User: The target is a DUF4158 domain-containing protein from Gammaproteobacteria.

Target sequence: MAIKNELSILTKAEQLDLYSPPLLSLEQQRLYFTPNEIELTELKSIRLRNHRCYFIALLGYFKSKPVILSPSFNLIFDDMQFISTQVQGGKGIRPFSINKMQRDRIYQRILRLLNYQKWDESLHFAPLYEHLVMVGKAWLEPRYLFDAAAEYLATHRIAIPKYTALLQIVGGDKLIIPFC

Starting minibinder: MSLEEYARELFERMKKDPEFAEEVLKPFSPEDQESIRRFLQSPSPRFARIGIRKLARLLARLQ

In silico complex, binder last:
Amino acid sequence: MAIKNELSILTKAEQLDLYSPPLLSLEQQRLYFTPNEIELTELKSIRLRNHRCYFIALLGYFKSKPVILSPSFNLIFDDMQFISTQVQGGKGIRPFSINKMQRDRIYQRILRLLNYQKWDESLHFAPLYEHLVMVGKAWLEPRYLFDAAAEYLATHRIAIPKYTALLQIVGGDKLIIPFC
Amino acid sequence: MSLEEYARELFERMKKDPEFAEEVLKPFSPEDQESIRRFLQSPSPRFARIGIRKLARLLARLQ
């Protein structure tokens, strides 16, 4: 049997949906990629045009779901063209590389603008765990607990951690009650 | 009908009718309004569901 079905709470497709950039319609591109006044001010401090466009992309994706993403340029090519031509005005944008340090600085800006915290196990594990224990008393079902965890994190403005971190909390490695 | 089922119906109508969305959100704090609007148009089914549950909780506090 897929004995690990219960331990693998989300299907592969569901995991991919959570941790990949969403596919956006034109209406959604306009919604998520149009900076507000505070965000426009932040853009002025980003000197390189390519990095400004990438910031707008990552900001928009984070607004759609509070997950820290590291998409390749090819994966988000269409959105980058939309941002470069329709939002920033001007010509299309050619592929460029961005390293981890540069991407980390972009996310520091995004989290500050949206008043979000990065997941920090030492700060966030115990409160989330206690919340999930309370939810589990009413309904101890792994997929429901996963949704409850994601809801808690979004409500408390904590960026959603990697799947493995959530799996450890929800999948019973850290939950005392599930099968007892 | 449960409050979550009611909230789901409101959420679907709010997507289609901005004036209706404004009326539904009007009693809530600006922060809660922004939170609901954030997920109202989300392409992610999981975060749309999170938005619906939050709306249900906010409605419960009005009762």
């Amino acid at each position: 049997m897929a004995i690990k079905n219960e331990l693998s709470i989300l299907t592969k497709a569901e995991q991919l949906d959570l941790y990949s950039p969403p596919l956006l319609s034109l209406e959604q591109q306009r919604l998520y990629f149009t900076p507000n006044e505070i965000e426009l001010t932040e853009l002025k401090s980003i000197r390189l045009r390519n990095h400004r466009c990438y910031f707008i992309a990552l900001l928009g994706y984070f607004k759609s779901k509070p997950v820290i993403l590291s998409p390749s340029f090819n994966l988000i090519f269409d959105d980058m063209q939309f941002i470069s031509t329709q939002v920033q005005g001007g010509k299309g944008i050619r592929p460029f590389s961005i390293n981890k340090m540069q991407r980390d600085r972009i996310y520091q800006r995004i989290l500050r603008l949206l008043n979000y915290q990065k997941w920090d196990e030492s700060l966030h594990f115990a409160p989330l765990y206690e919340h999930l224990v309370m939810v589990g008393k009413a309904w101890l079902e792994p997929r429901y607990l996963f949704d409850a965890a994601a809801e808690y994190l979004a409500t408390h403005r904590i960026a959603i951690p990697k799947y493995t971190a959530l799996l450890q909390i929800v999948g019973g490695d850290k939950l005392i009650i599930p099968f007892c | 009908m449960s409050l979550e089922e009611y909230a789901r119906e409101l959420f679907e109508r709010m997507k289609k009718d901005p004036e209706f969305a404004e009326e539904v959100l009007k009693p809530f704090s600006p922060e809660d309004q922004e939170s609901i609007r954030r997920f109202l148009q989300s392409p992610s089914p999981r975060f749309a569901r999170i938005g619906i549950r939050k709306l249900a909780r906010l409605l419960a506090r009005l009762q």

All structures and binding outcomes here come from computation, not experiment.

What does P43→G do? This binder loop proline rests against target P22, L24 and Y32.

Model: Predicted affinity decreases, so the starting sequence remains the working design. Glycine only grazes target P22 and S64, probably giving up the proline's packing with too little in return.

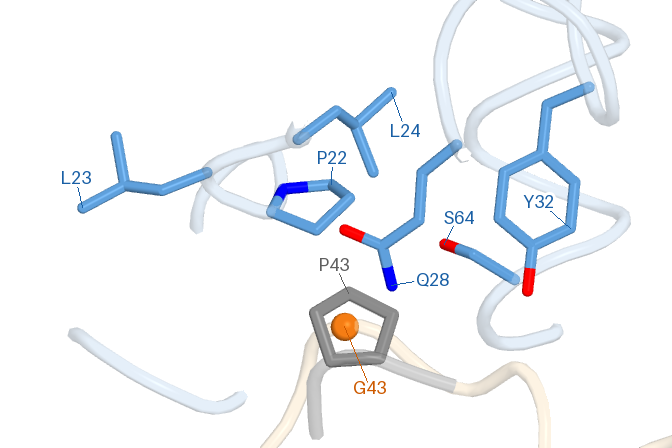
P43→G beside target P22, L24 and Y32, with the old side chain gray, the new one orange and target residues blue. In every panel, a dashed line is a polar contact in that particular model; the text goes by what most predictions agree on, which may be fewer bonds.

User: What about R46→F with I50→H, in the binder's fourth helix? R46 touches target L10 and forms salt bridges with E14 and D147, while I50 lies against target A150 and E151.

Model: Predicted affinity is about the same, and neither mutation is kept. The binder shifts, with F46 against target L10, L18 and F146, and H50 hydrogen-bonding to target E151. Binder R38 loses its original hydrogen bonds, so gains and losses may cancel.

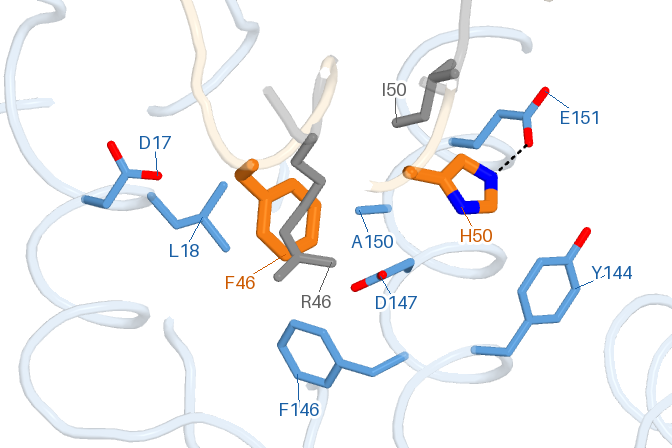
R46→F and I50→H with target L18, F146, D147 and E151.

User: And R38→D with S42→T? R38, in the third helix, hydrogen-bonds to target Y116 and the backbone of F62 and K63. Loop residue S42 bonds to target Y32 and S64.

Model: The pair is expected to make little difference, so the working design stands. T42 preserves both of serine's bonds. D38 has no stable partner, which suggests that the arginine's bonds are dispensable here.

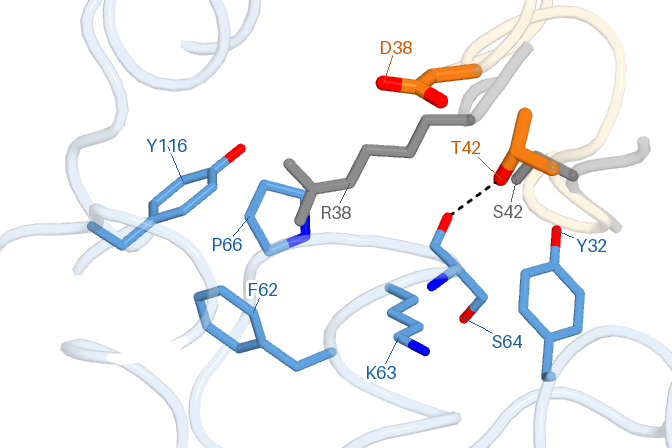
R38→D and S42→T with target Y32, F62, K63, S64 and Y116.

User: Binder F47, in the fourth helix, nestles among target L18, K65, P66 and I160. How does F47→L fare?

Model: Predicted affinity holds roughly level, and F47 stays. Leucine reaches only target K65, so the ring's wider contacts may matter less than they appear to.

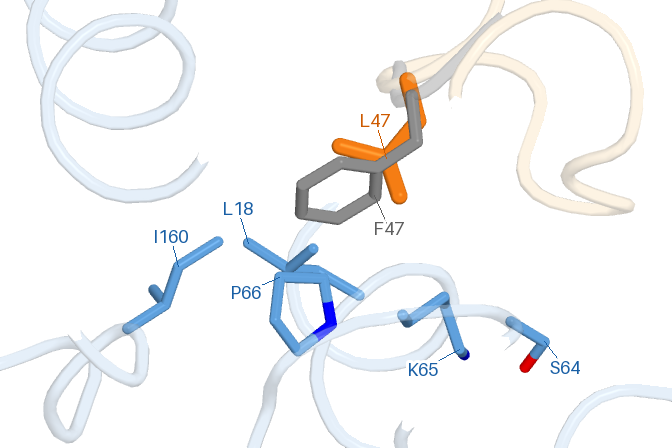
F47→L among target L18, K65, P66 and I160.

User: E34, in the binder's third helix, has no lasting contact with the target. What happens with E34→D?

Model: Predicted affinity increases, and D34 enters the working design. It forms a salt bridge with target R157, perhaps because the shorter side chain positions the charge better. Binder R38 also moves toward the backbone of target A154, and binder K54 settles against target E151.

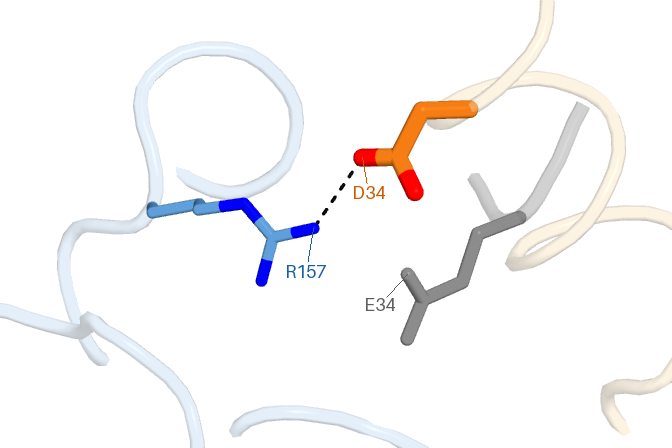
E34→D beside target R157.

User: Binder I50 now lies against target D147 and E151. What does I50→F do?

Model: It is expected to hurt and is dropped. The ring touches target D147, A150 and E151, but binder R46 loses its salt bridge to target E14, and binder K54 loses its packing on E151. The extra bulk may displace these neighbors.

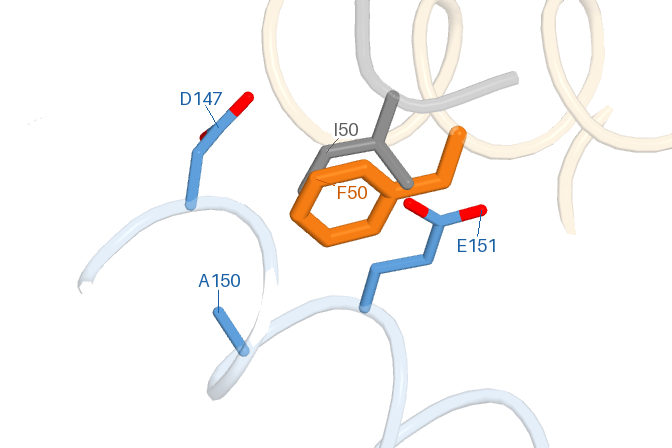
I50→F with target D147, A150 and E151.

User: And I50→E, at that same spot against target D147 and E151?

Model: Predicted affinity decreases sharply, so I50 stays. No reliable bound arrangement emerges. A likely cause is repulsion from placing a carboxylate against two acidic target residues.

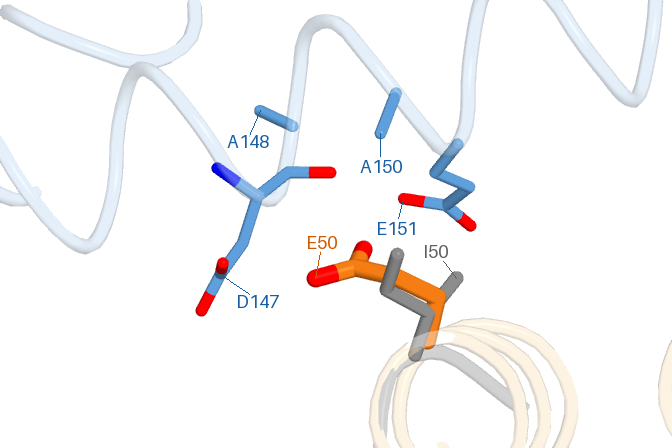
I50→E near target D147, A150 and E151.

User: How about P43→N with P45→E? In the working design, P43 touches target P22, Y32 and S64, while P45, at the start of the fourth helix, just brushes target D17.

Model: Together they are expected to help, and both are carried forward. N43 lies against target Y32, bonds to it through its backbone, and hydrogen-bonds to target Q28. E45 finds no regular partner. The new bonds may explain the gain, but neither mutation is tested alone.

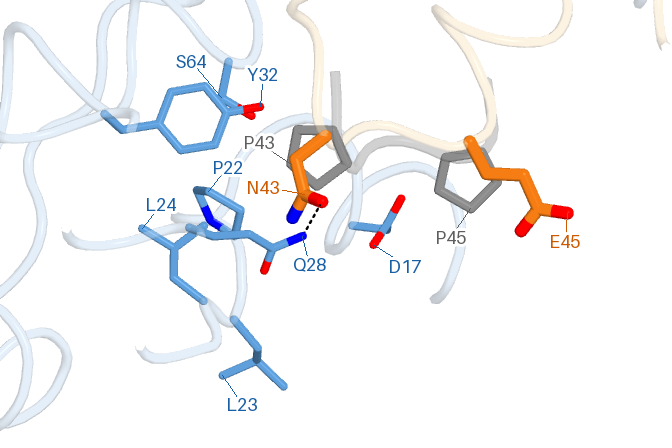
P43→N and P45→E with target D17, P22, Q28 and Y32.

User: What if I50→E comes with R57→K? I50 covers target D147 and E151, and R57, further along the same helix, forms a salt bridge with E151.

Model: There is a large decrease in predicted affinity, and the working design is unchanged. The binder cannot be placed with confidence. I50→E does this alone too, so little can be learned about K57.

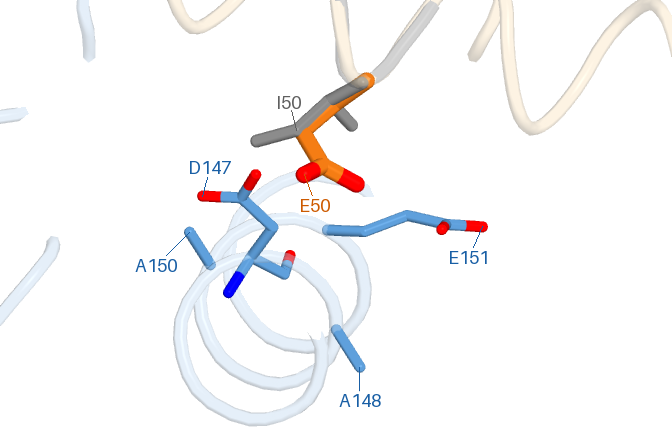
I50→E, laid onto the earlier design's pose, near target D147 and E151.

User: What does I50→T do at that contact with target D147 and E151?

Model: It is expected to hurt badly and is not kept. There is no dependable model of the complex to explain why. Since threonine is uncharged, repulsion cannot be the only hazard here, and a smaller, polar side chain may simply cover the target helix too poorly.

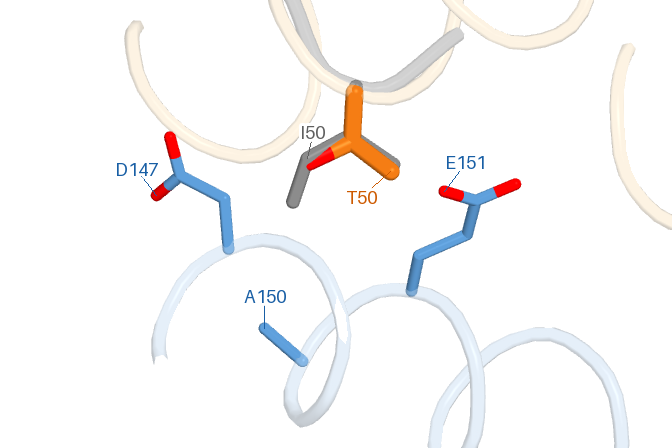
I50→T near target D147, A150 and E151.

User: And N43→G with R49→N? N43 bonds to target Q28 and Y32, and R49, in the fourth helix, pairs with target D147.

Model: Predicted affinity hardly moves, so N43 and R49 remain. N49 loses the salt bridge, but the backbone of G43 bonds to target Y32 and S64, and binder F47 regains contact with target L18. These gains may compensate, since glycine lacks such bonds in the P43→G design.

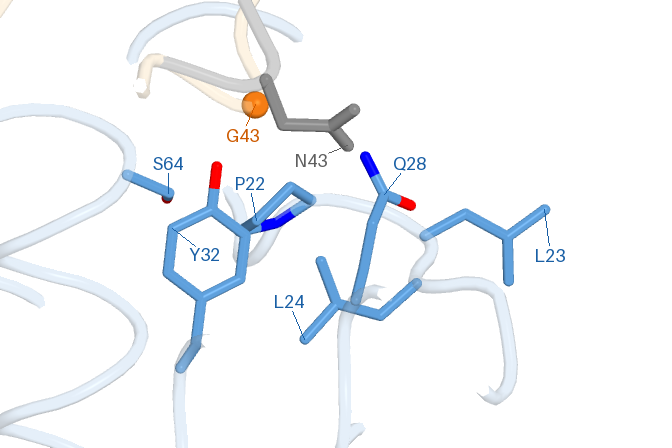
N43→G with target Q28, Y32 and S64.

User: Binder K54, in the fourth helix, lies along target E151 and hydrogen-bonds to T155. What follows from K54→Q?

Model: Predicted affinity decreases steeply, and lysine stays. Glutamine keeps the bond to target T155 but loses the packing on E151, while binder R46 loses target L10 and E14. Lysine's slim chain and positive charge probably suit this acidic surface better.

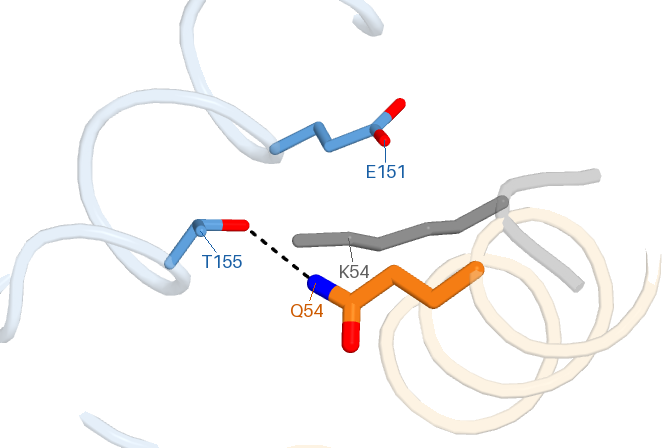
K54→Q beside target E151 and T155.

User: How does Q41→S with K54→I fare? The backbone of Q41, in the third helix, bonds to target Y32, and K54 contacts target E151 and T155.

Model: This design is expected to hurt binding greatly and is set aside. Its placement is too uncertain to read contacts from. Losing lysine is a plausible cause, given K54→Q, though S41 may contribute.

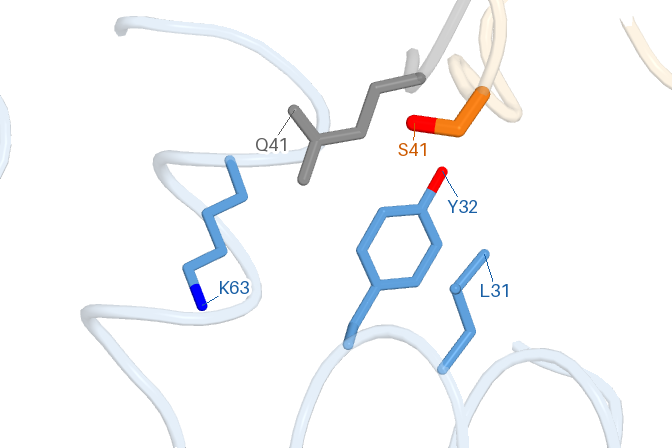
Q41→S, laid onto the earlier design's pose, near target L31, Y32 and K63.

User: What about F39→Y with K54→R? F39, in the third helix, rests on target E151 and A154, and K54 again meets target E151 and T155.

Model: Predicted affinity decreases by a wide margin, so neither is adopted. Y39 hydrogen-bonds to target T155 and the E151 backbone, and R54 forms a salt bridge with E151. Binder S35 and R38 lose their contacts with target T155, but the contacts do not readily explain so large a drop or show which mutation causes it.

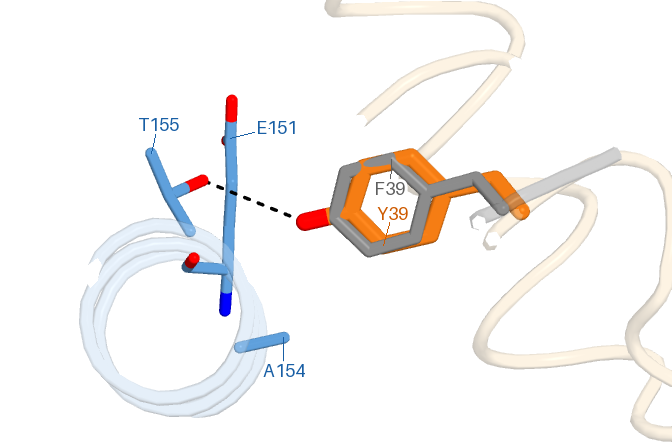
F39→Y with target E151, A154 and T155.

User: And Q41→M with S44→N? Q41 has its backbone bond to target Y32, and loop residue S44 touches target K65.

Model: Predicted affinity increases, and both join the working design. M41 keeps the backbone bond and lays its nonpolar side chain against target L31 and Y32. N44 hydrogen-bonds to target D17, and binder F47 regains target L18. The added packing, the new bond or both could be responsible.

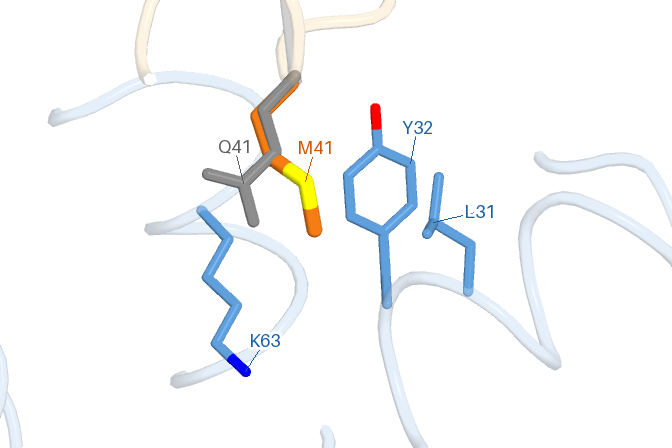
Q41→M beside target L31, Y32 and K63.

User: Which design is best overall, and what does this target want from a binder?

Model: The best carries E34→D, Q41→M, P43→N, S44→N and P45→E. Its predicted affinity is far above that of the start, and its interface is modelled with confidence.

Final sequence: MSLEEYARELFERMKKDPEFAEEVLKPFSPEDQDSIRRFLMSNNERFARIGIRKLARLLARLQ

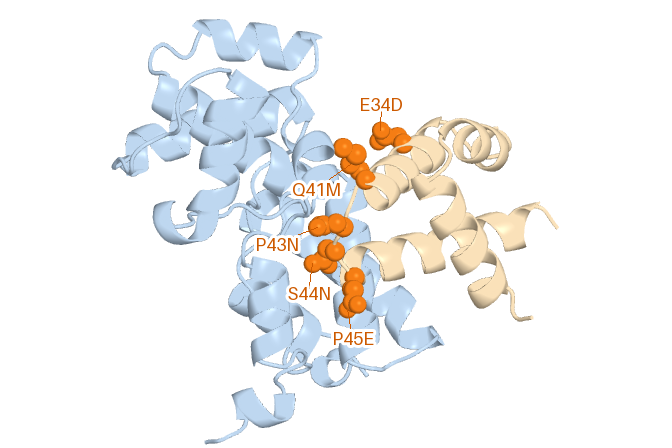
The final complex, with the target pale blue, the binder pale orange and side chains that differ from the start as orange spheres.

The predictions favor a binder helix matched to the acidic face around target D147 and E151. Binder position 50 does best with a medium-sized nonpolar isoleucine. Phenylalanine is expected to hurt, and glutamate or threonine much more, although histidine is tolerated alongside R46→F. Position 54 favors lysine, as every design replacing it fares far worse, even the one pairing arginine with F39→Y. Binder R46, R49, R53 and R57 supply surrounding salt bridges, though designs replacing R46 or R49 hold level, as do those replacing R38 or F47.

Elsewhere, the predictions favor a short acid at binder position 34, facing target R157. With evidence only from paired mutations, they also favor methionine at 41 against target L31 and Y32, and hydrogen-bonding asparagines at 43 and 44. The main things to avoid are an acidic or small polar side chain at binder position 50 and the loss of lysine at 54.